# Fitting a nanobody to a plant MATH domain

A tryptophan, set in a strand between an aspartate and a glycine, was the most distinctive residue of the site. The target was a MATH domain-containing protein from Fagaceae, and the binder was a nanobody. All structures and effects were computed, and none was measured by experiment.

Target sequence: MIKEPPNRIMTWKIENFSKKDKVLYASQVYVVGELKWKILIYPNGFYNEAPKAISVFLDSVDCIAPDYKIFVDFKLRIRDQINNKHAEERAKHWFSASCNDWGFSQLLSRRDLEDASKGFLVDDTLIVEAEIMVMSTVK

Starting nanobody: QVQLQESGGGLVQPGGSLRLSCAASGDISDIYGVGWYRQSPGKQRELVATITRGGRTYHVYSVKGRFTISRENAKNAWYLQMNSLKPEDTGVYYCHAIRLTGPDSWGQGTQVTVSS

Backbone model:
């Protein structure tokens, strides 16, 4: 069953971004399509990549039953707060008990993040969004 | 809180194998991922391998092909299979949990000694 879920955009403001020194940060829980989600961010990038990019992933909080998969067509973006030229990528993924997060290891380069004219970091605040376009279940 | 307990260390000859185990207790739902770190005498603690709760793994170059990180969801346990061990692998191995809502958690460590 394919439906456009209500409240499909998850917006996470990350204040004091320059002071984020952990490998990984997680957003609050968002409910979309009666399922719980989080946005994950690696401020200095995912391990097998150079530490010059922001990595962002959509994470399914709910424990997915072993025989169930959830198909999700979604976008992840870091907002350009000045020029509306967002850093955005779209993915389709089957979320399951063995693979319950998906995303991009190189969503925004740190070079572009640190360029004030690019508008991604304003008042040391980064805005990260996940937008679910389509969600369906298959047993 | 999350408590981590390592086991499986010991003395082994070069070329041998060991399997380290990390058992978690407490608020396990808060764990996003687990990593193994090691500390050789006189050196800083260094990353060895990581695994997320979604199963994505990473191994540093020096252990790739020799070490394998894995997890067993039913037991809330993580493992580091170490094959083809070398003297430079000697050190204290620590289990590390990345927690979503609080400070990361560390185990107390288990000694691995590779010596002829």
């Amino acid at each position: 069953m394919i439906k456009e879920p209500p409240n499909r955009i998850m917006t996470w403001k990350i204040e004091n971004f320059s002071k984020k020194d952990k490998v990984l940060y997680a957003s609050q829980v968002y409910v979309v399509g009666e399922l719980k989600w989080k946005i994950l961010i690696y401020p200095n990038g995912f391990y097998n990549e150079a530490p010059k990019a922001i990595s962002v992933f959509l994470d399914s909080v709910d424990c997915i039953a072993p025989d169930y998969k959830i198909f999700v067509d979604f976008k992840l973006r870091i907002r350009d707060q000045i020029n509306n030229k967002h850093a955005e990528e779209r993915a389709k993924h089957w979320f399951s008990a063995s693979c319950n997060d998906w995303g991009f290891s190189q969503l925004l380069s740190r070079r572009d993040l640190e360029d004030a004219s690019k508008g991604f970091l304003v008042d040391d605040t980064l805005i990260v969004e996940a937008e679910i376009m389509v969600m369906s279940t298959v047993k | 809180q999350v408590q981590l307990q390592e086991s499986g260390g010991g003395l082994v000859q070069p070329g041998g194998s060991l399997r380290l185990s990390c058992a978690a207790s407490g608020d396990i739902s808060d764990i996003y991922g687990v990593g193994w770190y090691r500390q050789s005498p006189g050196k800083q603690r260094e990353l060895v391998a990581t695994i997320t709760r979604g199963g994505r793994t990473y191994h540093v170059y020096s252990v790739k092909g020799r070490f394998t990180i894995s997890r067993e969801n039913a037991k809330n346990a993580w493992y580091l299979q170490m094959n083809s061990l070398k003297p430079e692998d000697t050190g204290v191995y620590y289990c590390h949990a990345i927690r979503l809502t609080g400070p990361d958690s560390w185990g107390q460590g288990t000694q691995v000694t590779v010596s002829s």

Residues are numbered sequentially along each chain, not by an antibody scheme. Each mutant was built on, and compared with, the best design so far, called the incumbent. The first incumbent, the starting nanobody, had no reliable pose on the target.

## R53S and Y58F

R53S and Y58F, both in the binder's CDR2, brought predicted binding down. They removed a positive charge and a hydroxyl, but neither design docked convincingly, so contacts could not explain the decline.

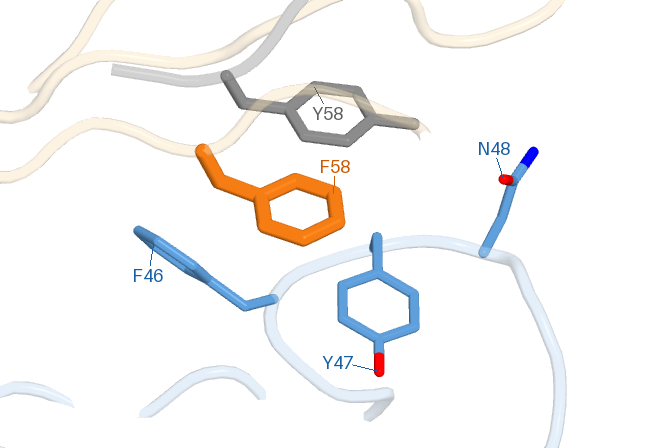
Y58F beside target F46, Y47 and N48, with the old side chain gray, the new one orange and target residues blue. These views use one predicted model apiece and draw its polar contacts as dashes; the description keeps to bonds found in a majority of the models.

## Y32N and Y58F

When Y32N in CDR1 was paired with Y58F, the predicted advantage went to the incumbent. A small amide replaced an aromatic ring at 32, but again there was no dependable pose to interpret.

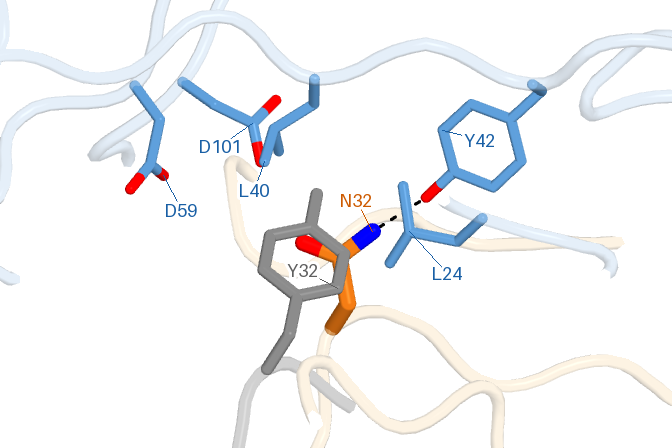
Y32N near target L24, L40, Y42 and D59.

## L100T and G102F

L100T and G102F in CDR3 made for a far better predicted binder, which became the incumbent. A credible pose emerged: T100 rested on target L24 and A26, and the backbone of F102 hydrogen-bonded to target K22. Replacing glycine may have stiffened the loop, though neither mutation could be credited alone.

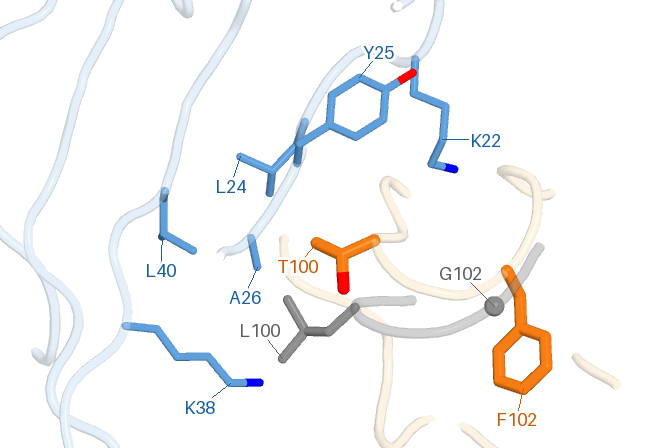
L100T and G102F with target K22, L24, Y25 and A26.

## G54D, Y58K, I98L and D104N

With G54D, Y58K, I98L and D104N, modelled association deteriorated sharply, and no reliable pose remained. In the incumbent, Y58 lay against target Y47, I98 against target V23 and L24, and D104 formed a salt bridge with target K22. Losing the ring and that charge pair may both have mattered.

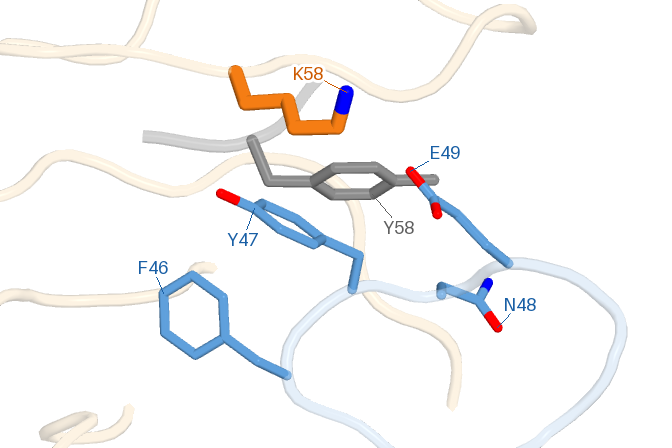
Y58K beside target F46, Y47, N48 and E49.

## T50F and Y58H

T50F and Y58H in CDR2 decreased expected affinity greatly. F50 reached target Y42 and F46, and H58 hydrogen-bonded to the latter's backbone. In CDR3, however, T100 left target L24 and F102 lost its bond to target K22, suggesting that one loop gained at the other's expense.

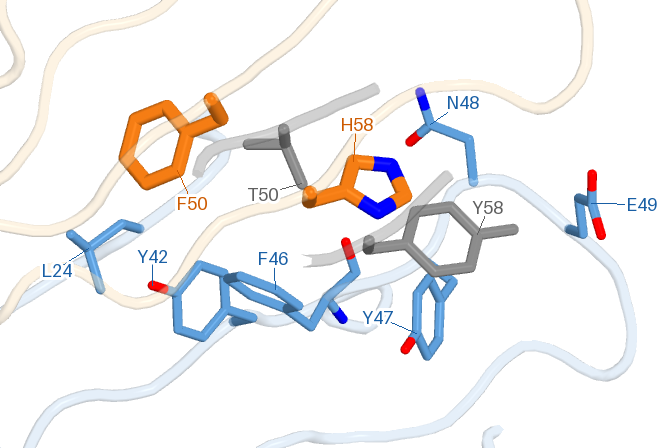
T50F and Y58H among target Y42, F46 and Y47.

## Y32R, R53H, R56Y and T100S

Once Y32R, R53H, R56Y and T100S were present, the predicted hold loosened drastically and the pose became uncertain. Y32 had covered target L24 and L40, while R53 and R56 had formed salt bridges with target D59 and D101, respectively. Too much changed to blame any one mutation.

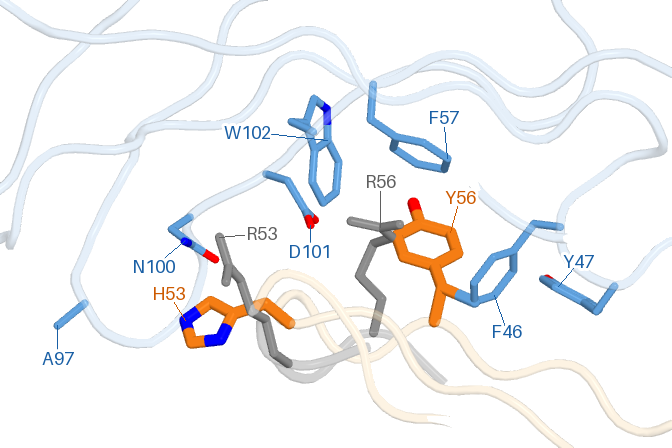
R53H and R56Y near target F57, N100, D101 and W102.

## R56S and Y58V

R56S and Y58V sent computed binding far down. R56 had lain across target F57 and W102 while pairing with target D101, whereas serine touched only target F46. V58 still met target Y47, so the shorter reach at 56 was a plausible cause.

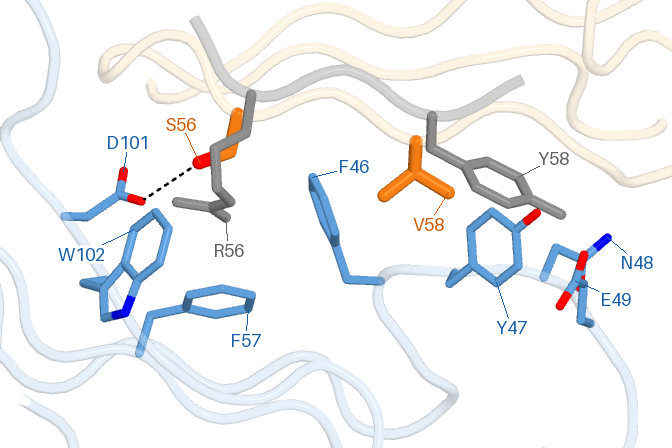
R56S and Y58V with target F46, Y47, F57, D101 and W102.

## Y32H, R53Y, T57I and Y58D

Against Y32H, R53Y, T57I and Y58D, the incumbent kept a wide predicted advantage. The mutant found no convincing pose. T57 had made no lasting contact, so likelier culprits were the lost salt bridge to target D59 and the more polar side chains at 32 and 58.

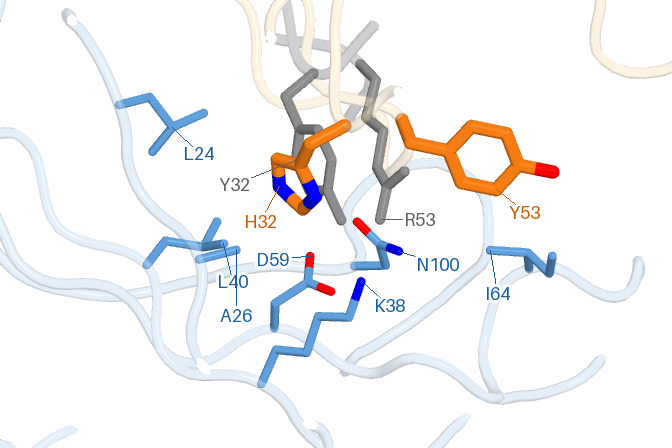
Y32H and R53Y near target L24, K38, L40 and D59.

## G54Y and T57A

G54Y and T57A yielded a worse predicted binder. G54 had only grazed the target, whereas Y54 hydrogen-bonded to target D59 and N100, and position 57 stayed out of contact. R56, however, slipped off target F57, perhaps because the added ring displaced CDR2.

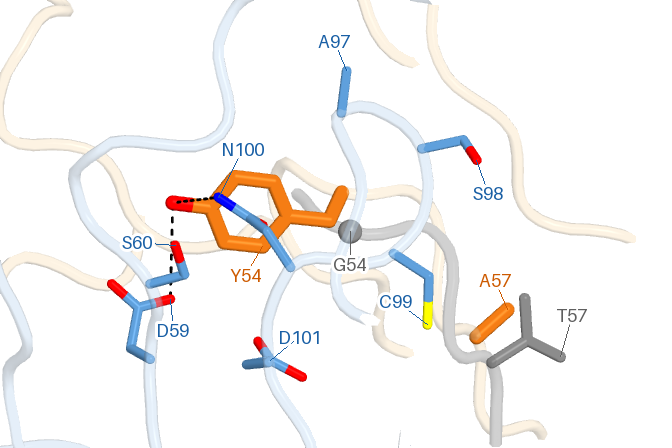
G54Y and T57A with target D59, C99, N100 and D101.

## T52S and Y58W

With T52S and Y58W, modelled association improved, and this mutant became the incumbent. S52 kept threonine's contact with target F46, which R56 now also touched. W58 extended beyond target Y47 to N48 and E49, suggesting that this loop of the target suited a broader ring.

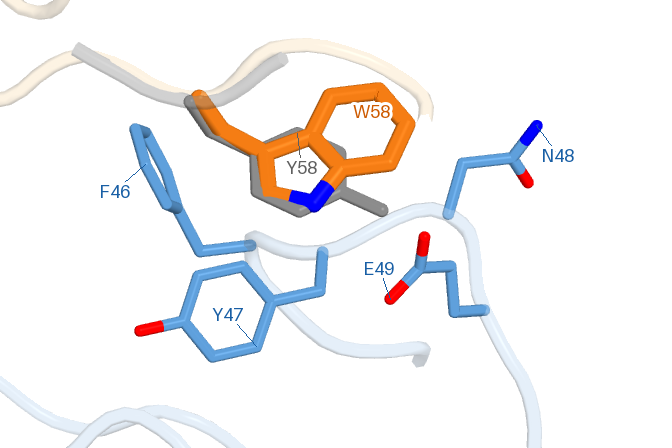
Y58W against target F46, Y47, N48 and E49.

## Y32F, T50N, R56Y and I98P

Y32F, T50N, R56Y and I98P increased expected affinity, and all four were carried forward. Y56 gave up arginine's salt bridge but spread over target F46, F57, W102 and G103, and hydrogen-bonded to target S105. N50 added a hydrogen bond to the backbone of target F46.

F32 lost tyrosine's bond to target K38 but still covered target L24 and L40, and P98 remained on target V23 and L24. S52 also gained a bond to target D101. R56Y had earlier appeared in a much weaker predicted binder, so any benefit probably depended on its companions.

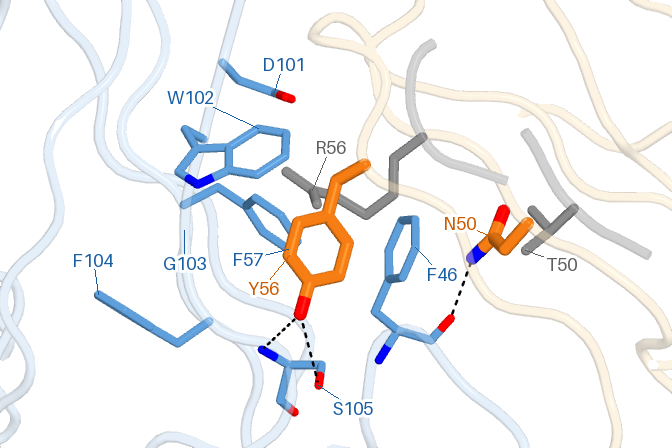
R56Y and T50N among target F46, F57, W102, G103 and S105.

## R53S, G54S, Y56R and W58F

When R53S, G54S, Y56R and W58F were present, the predicted hold loosened greatly. Both serines hydrogen-bonded to target D101, but the salt bridge to target D59 vanished. R56 did not reach target S105, and F58 could not repeat tryptophan's hydrogen bond to target E49.

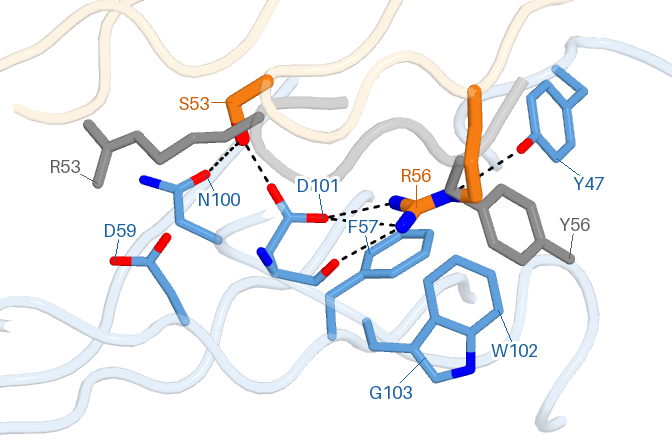
Y56R and R53S with target F57, D59, D101 and W102.

## N50R, G54I, G55D and Y56K

N50R, G54I, G55D and Y56K drove computed binding far down. R50 preserved asparagine's contacts with target F46, but I54 lost glycine's backbone bond to target D101, and D55 made no lasting contact. K56 touched only target Y47, abandoning the aromatic patch that tyrosine had covered.

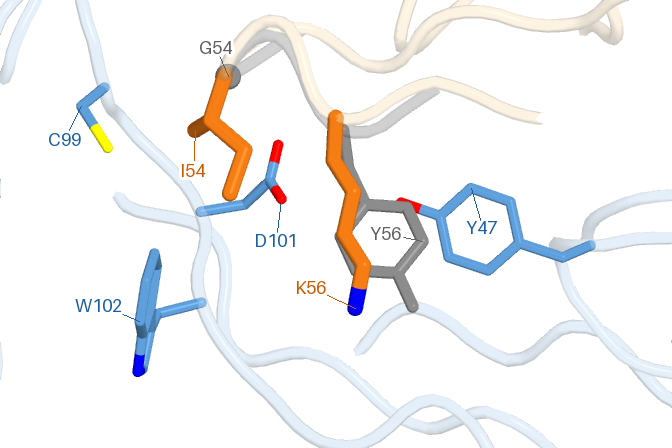
Y56K and G54I near target Y47, C99, D101 and W102, with the old binder laid onto the new pose.

## R53S and W58Y

R53S and W58Y left the incumbent with a large predicted advantage. Y58 kept the hydrogen bond to target E49 but covered less of that loop. S53 bonded to target N100 and D101 but could not pair charges with target D59, and new bonds from binder R71 and K75 apparently did not compensate.

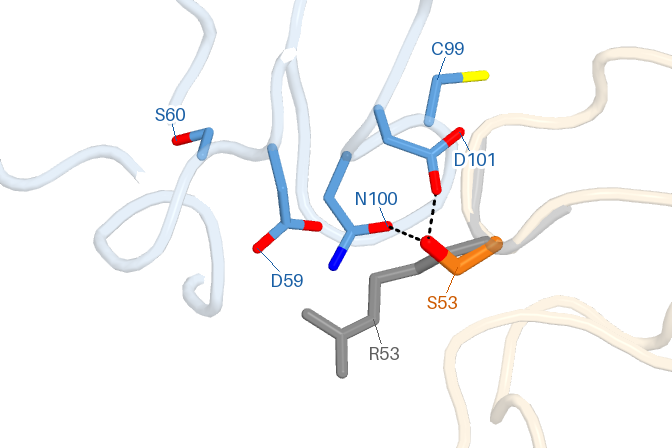
R53S beside target D59, C99, N100 and D101.

## H96D and T100V

H96D and T100V in CDR3 made for a far worse predicted binder, with no trustworthy pose. H96 had merely brushed target V23, while T100 had rested on target L24, Y25 and A26. Valine resembles threonine in shape, so the missing hydroxyl or the new charge may have mattered, but contacts could not say which.

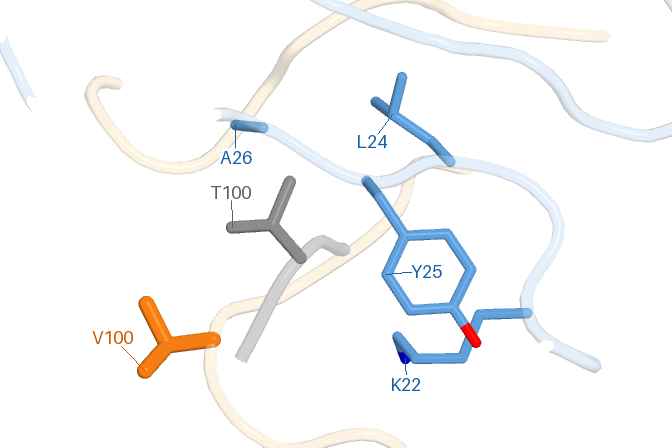
T100V near target L24, Y25 and A26, with the mutant laid onto the earlier design's pose.

## Y56R and T100S

With Y56R and T100S, modelled association deteriorated. R56 retained the aromatic contacts and bonded to the backbone of target G103, but lost target S105. S100 gained a bond to the backbone of target A26 yet left target L24, plausibly for want of threonine's methyl.

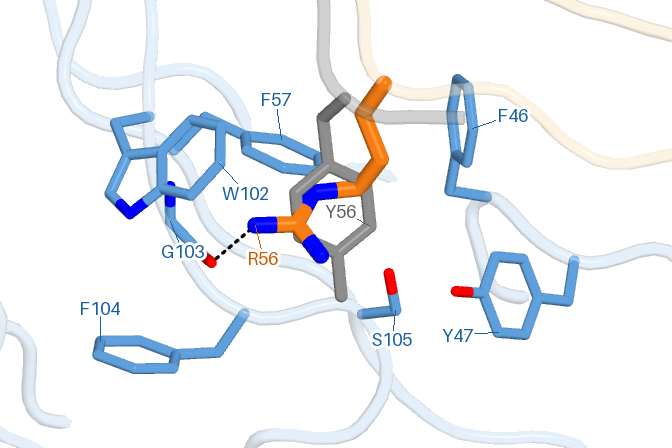
Y56R among target F46, F57, W102, G103 and S105.

## S52G and P98T

S52G and P98T decreased expected affinity steeply. T98 touched target V23 and L24 as proline had, but G52 lost the hydrogen bond to target D101 and scarcely met target F46. F32 and R53 no longer packed against target D59, perhaps because both loops had become more flexible.

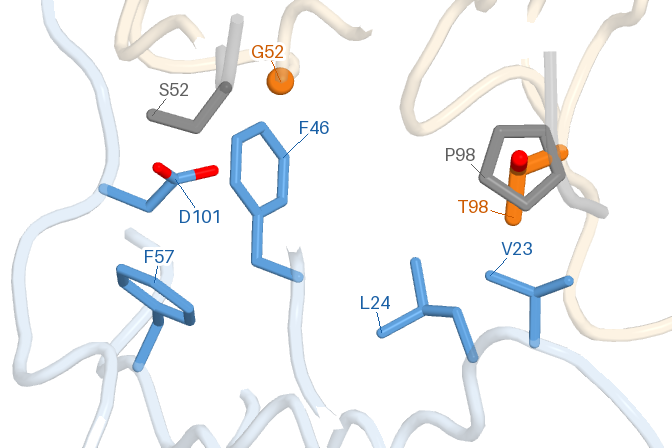
S52G and P98T with target V23, L24, F46 and D101.

## N50V, S52Y, P98V and T100W

Once N50V, S52Y, P98V and T100W were present, the predicted hold loosened severely, leaving no credible pose. Valine could not supply the side-chain hydrogen bonding of N50, and large rings at 52 and 100 may have crowded places where small residues had fitted.

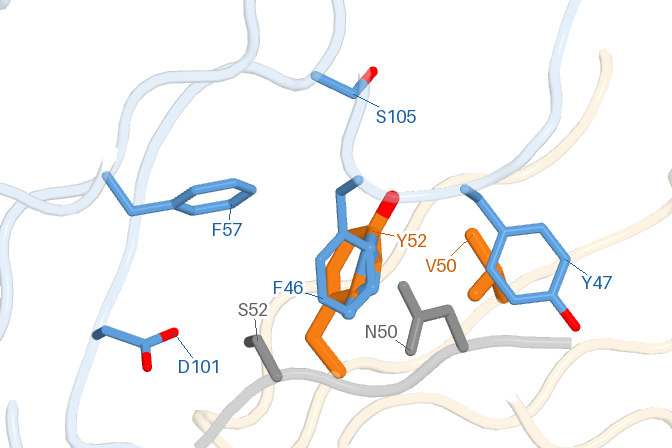
S52Y and N50V near target F46, Y47, F57 and D101.

## What the target wanted

The best design carried Y32F, T50N, T52S, R56Y, Y58W, I98P, L100T and G102F. It had a well-defined modelled interface and was predicted to bind far better than the start.

Final nanobody: QVQLQESGGGLVQPGGSLRLSCAASGDISDIFGVGWYRQSPGKQRELVANISRGGYTWHVYSVKGRFTISRENAKNAWYLQMNSLKPEDTGVYYCHAPRTTFPDSWGQGTQVTVSS

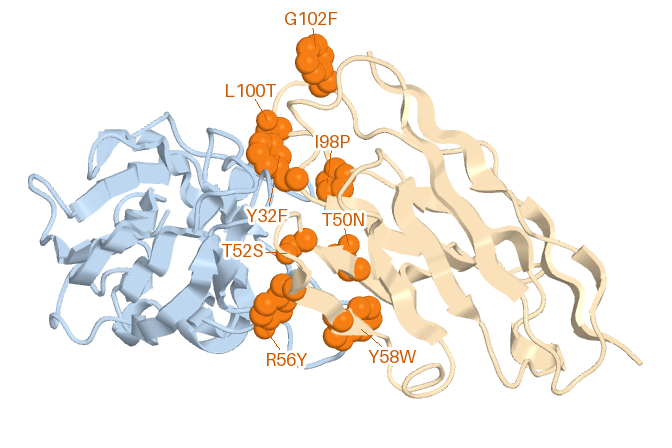
The final complex, with the target pale blue, the binder pale orange and side chains that differ from the start as orange spheres.

Mutations always came in groups, so preferences at single positions remained inferences. In CDR2, the predictions favored tyrosine at 56, across target F46, F57 and W102 and bonded to S105, and tryptophan at 58, along target F46 to E49. They favored arginine at 53 opposite target D59, with compact N50, S52 and G54 bonding to the backbone of target F46 or to D101.

Elsewhere they favored a ring at 32 over target L24 and L40, proline at 98 and threonine at 100 against the target's V23 to A26 loop, and F102 with its backbone bonded to target K22. They disfavored combinations that removed the charge at 53, shrank the ring at 58, or put bulk at 50, 52, 54 or 100, even when those changes brought new contacts.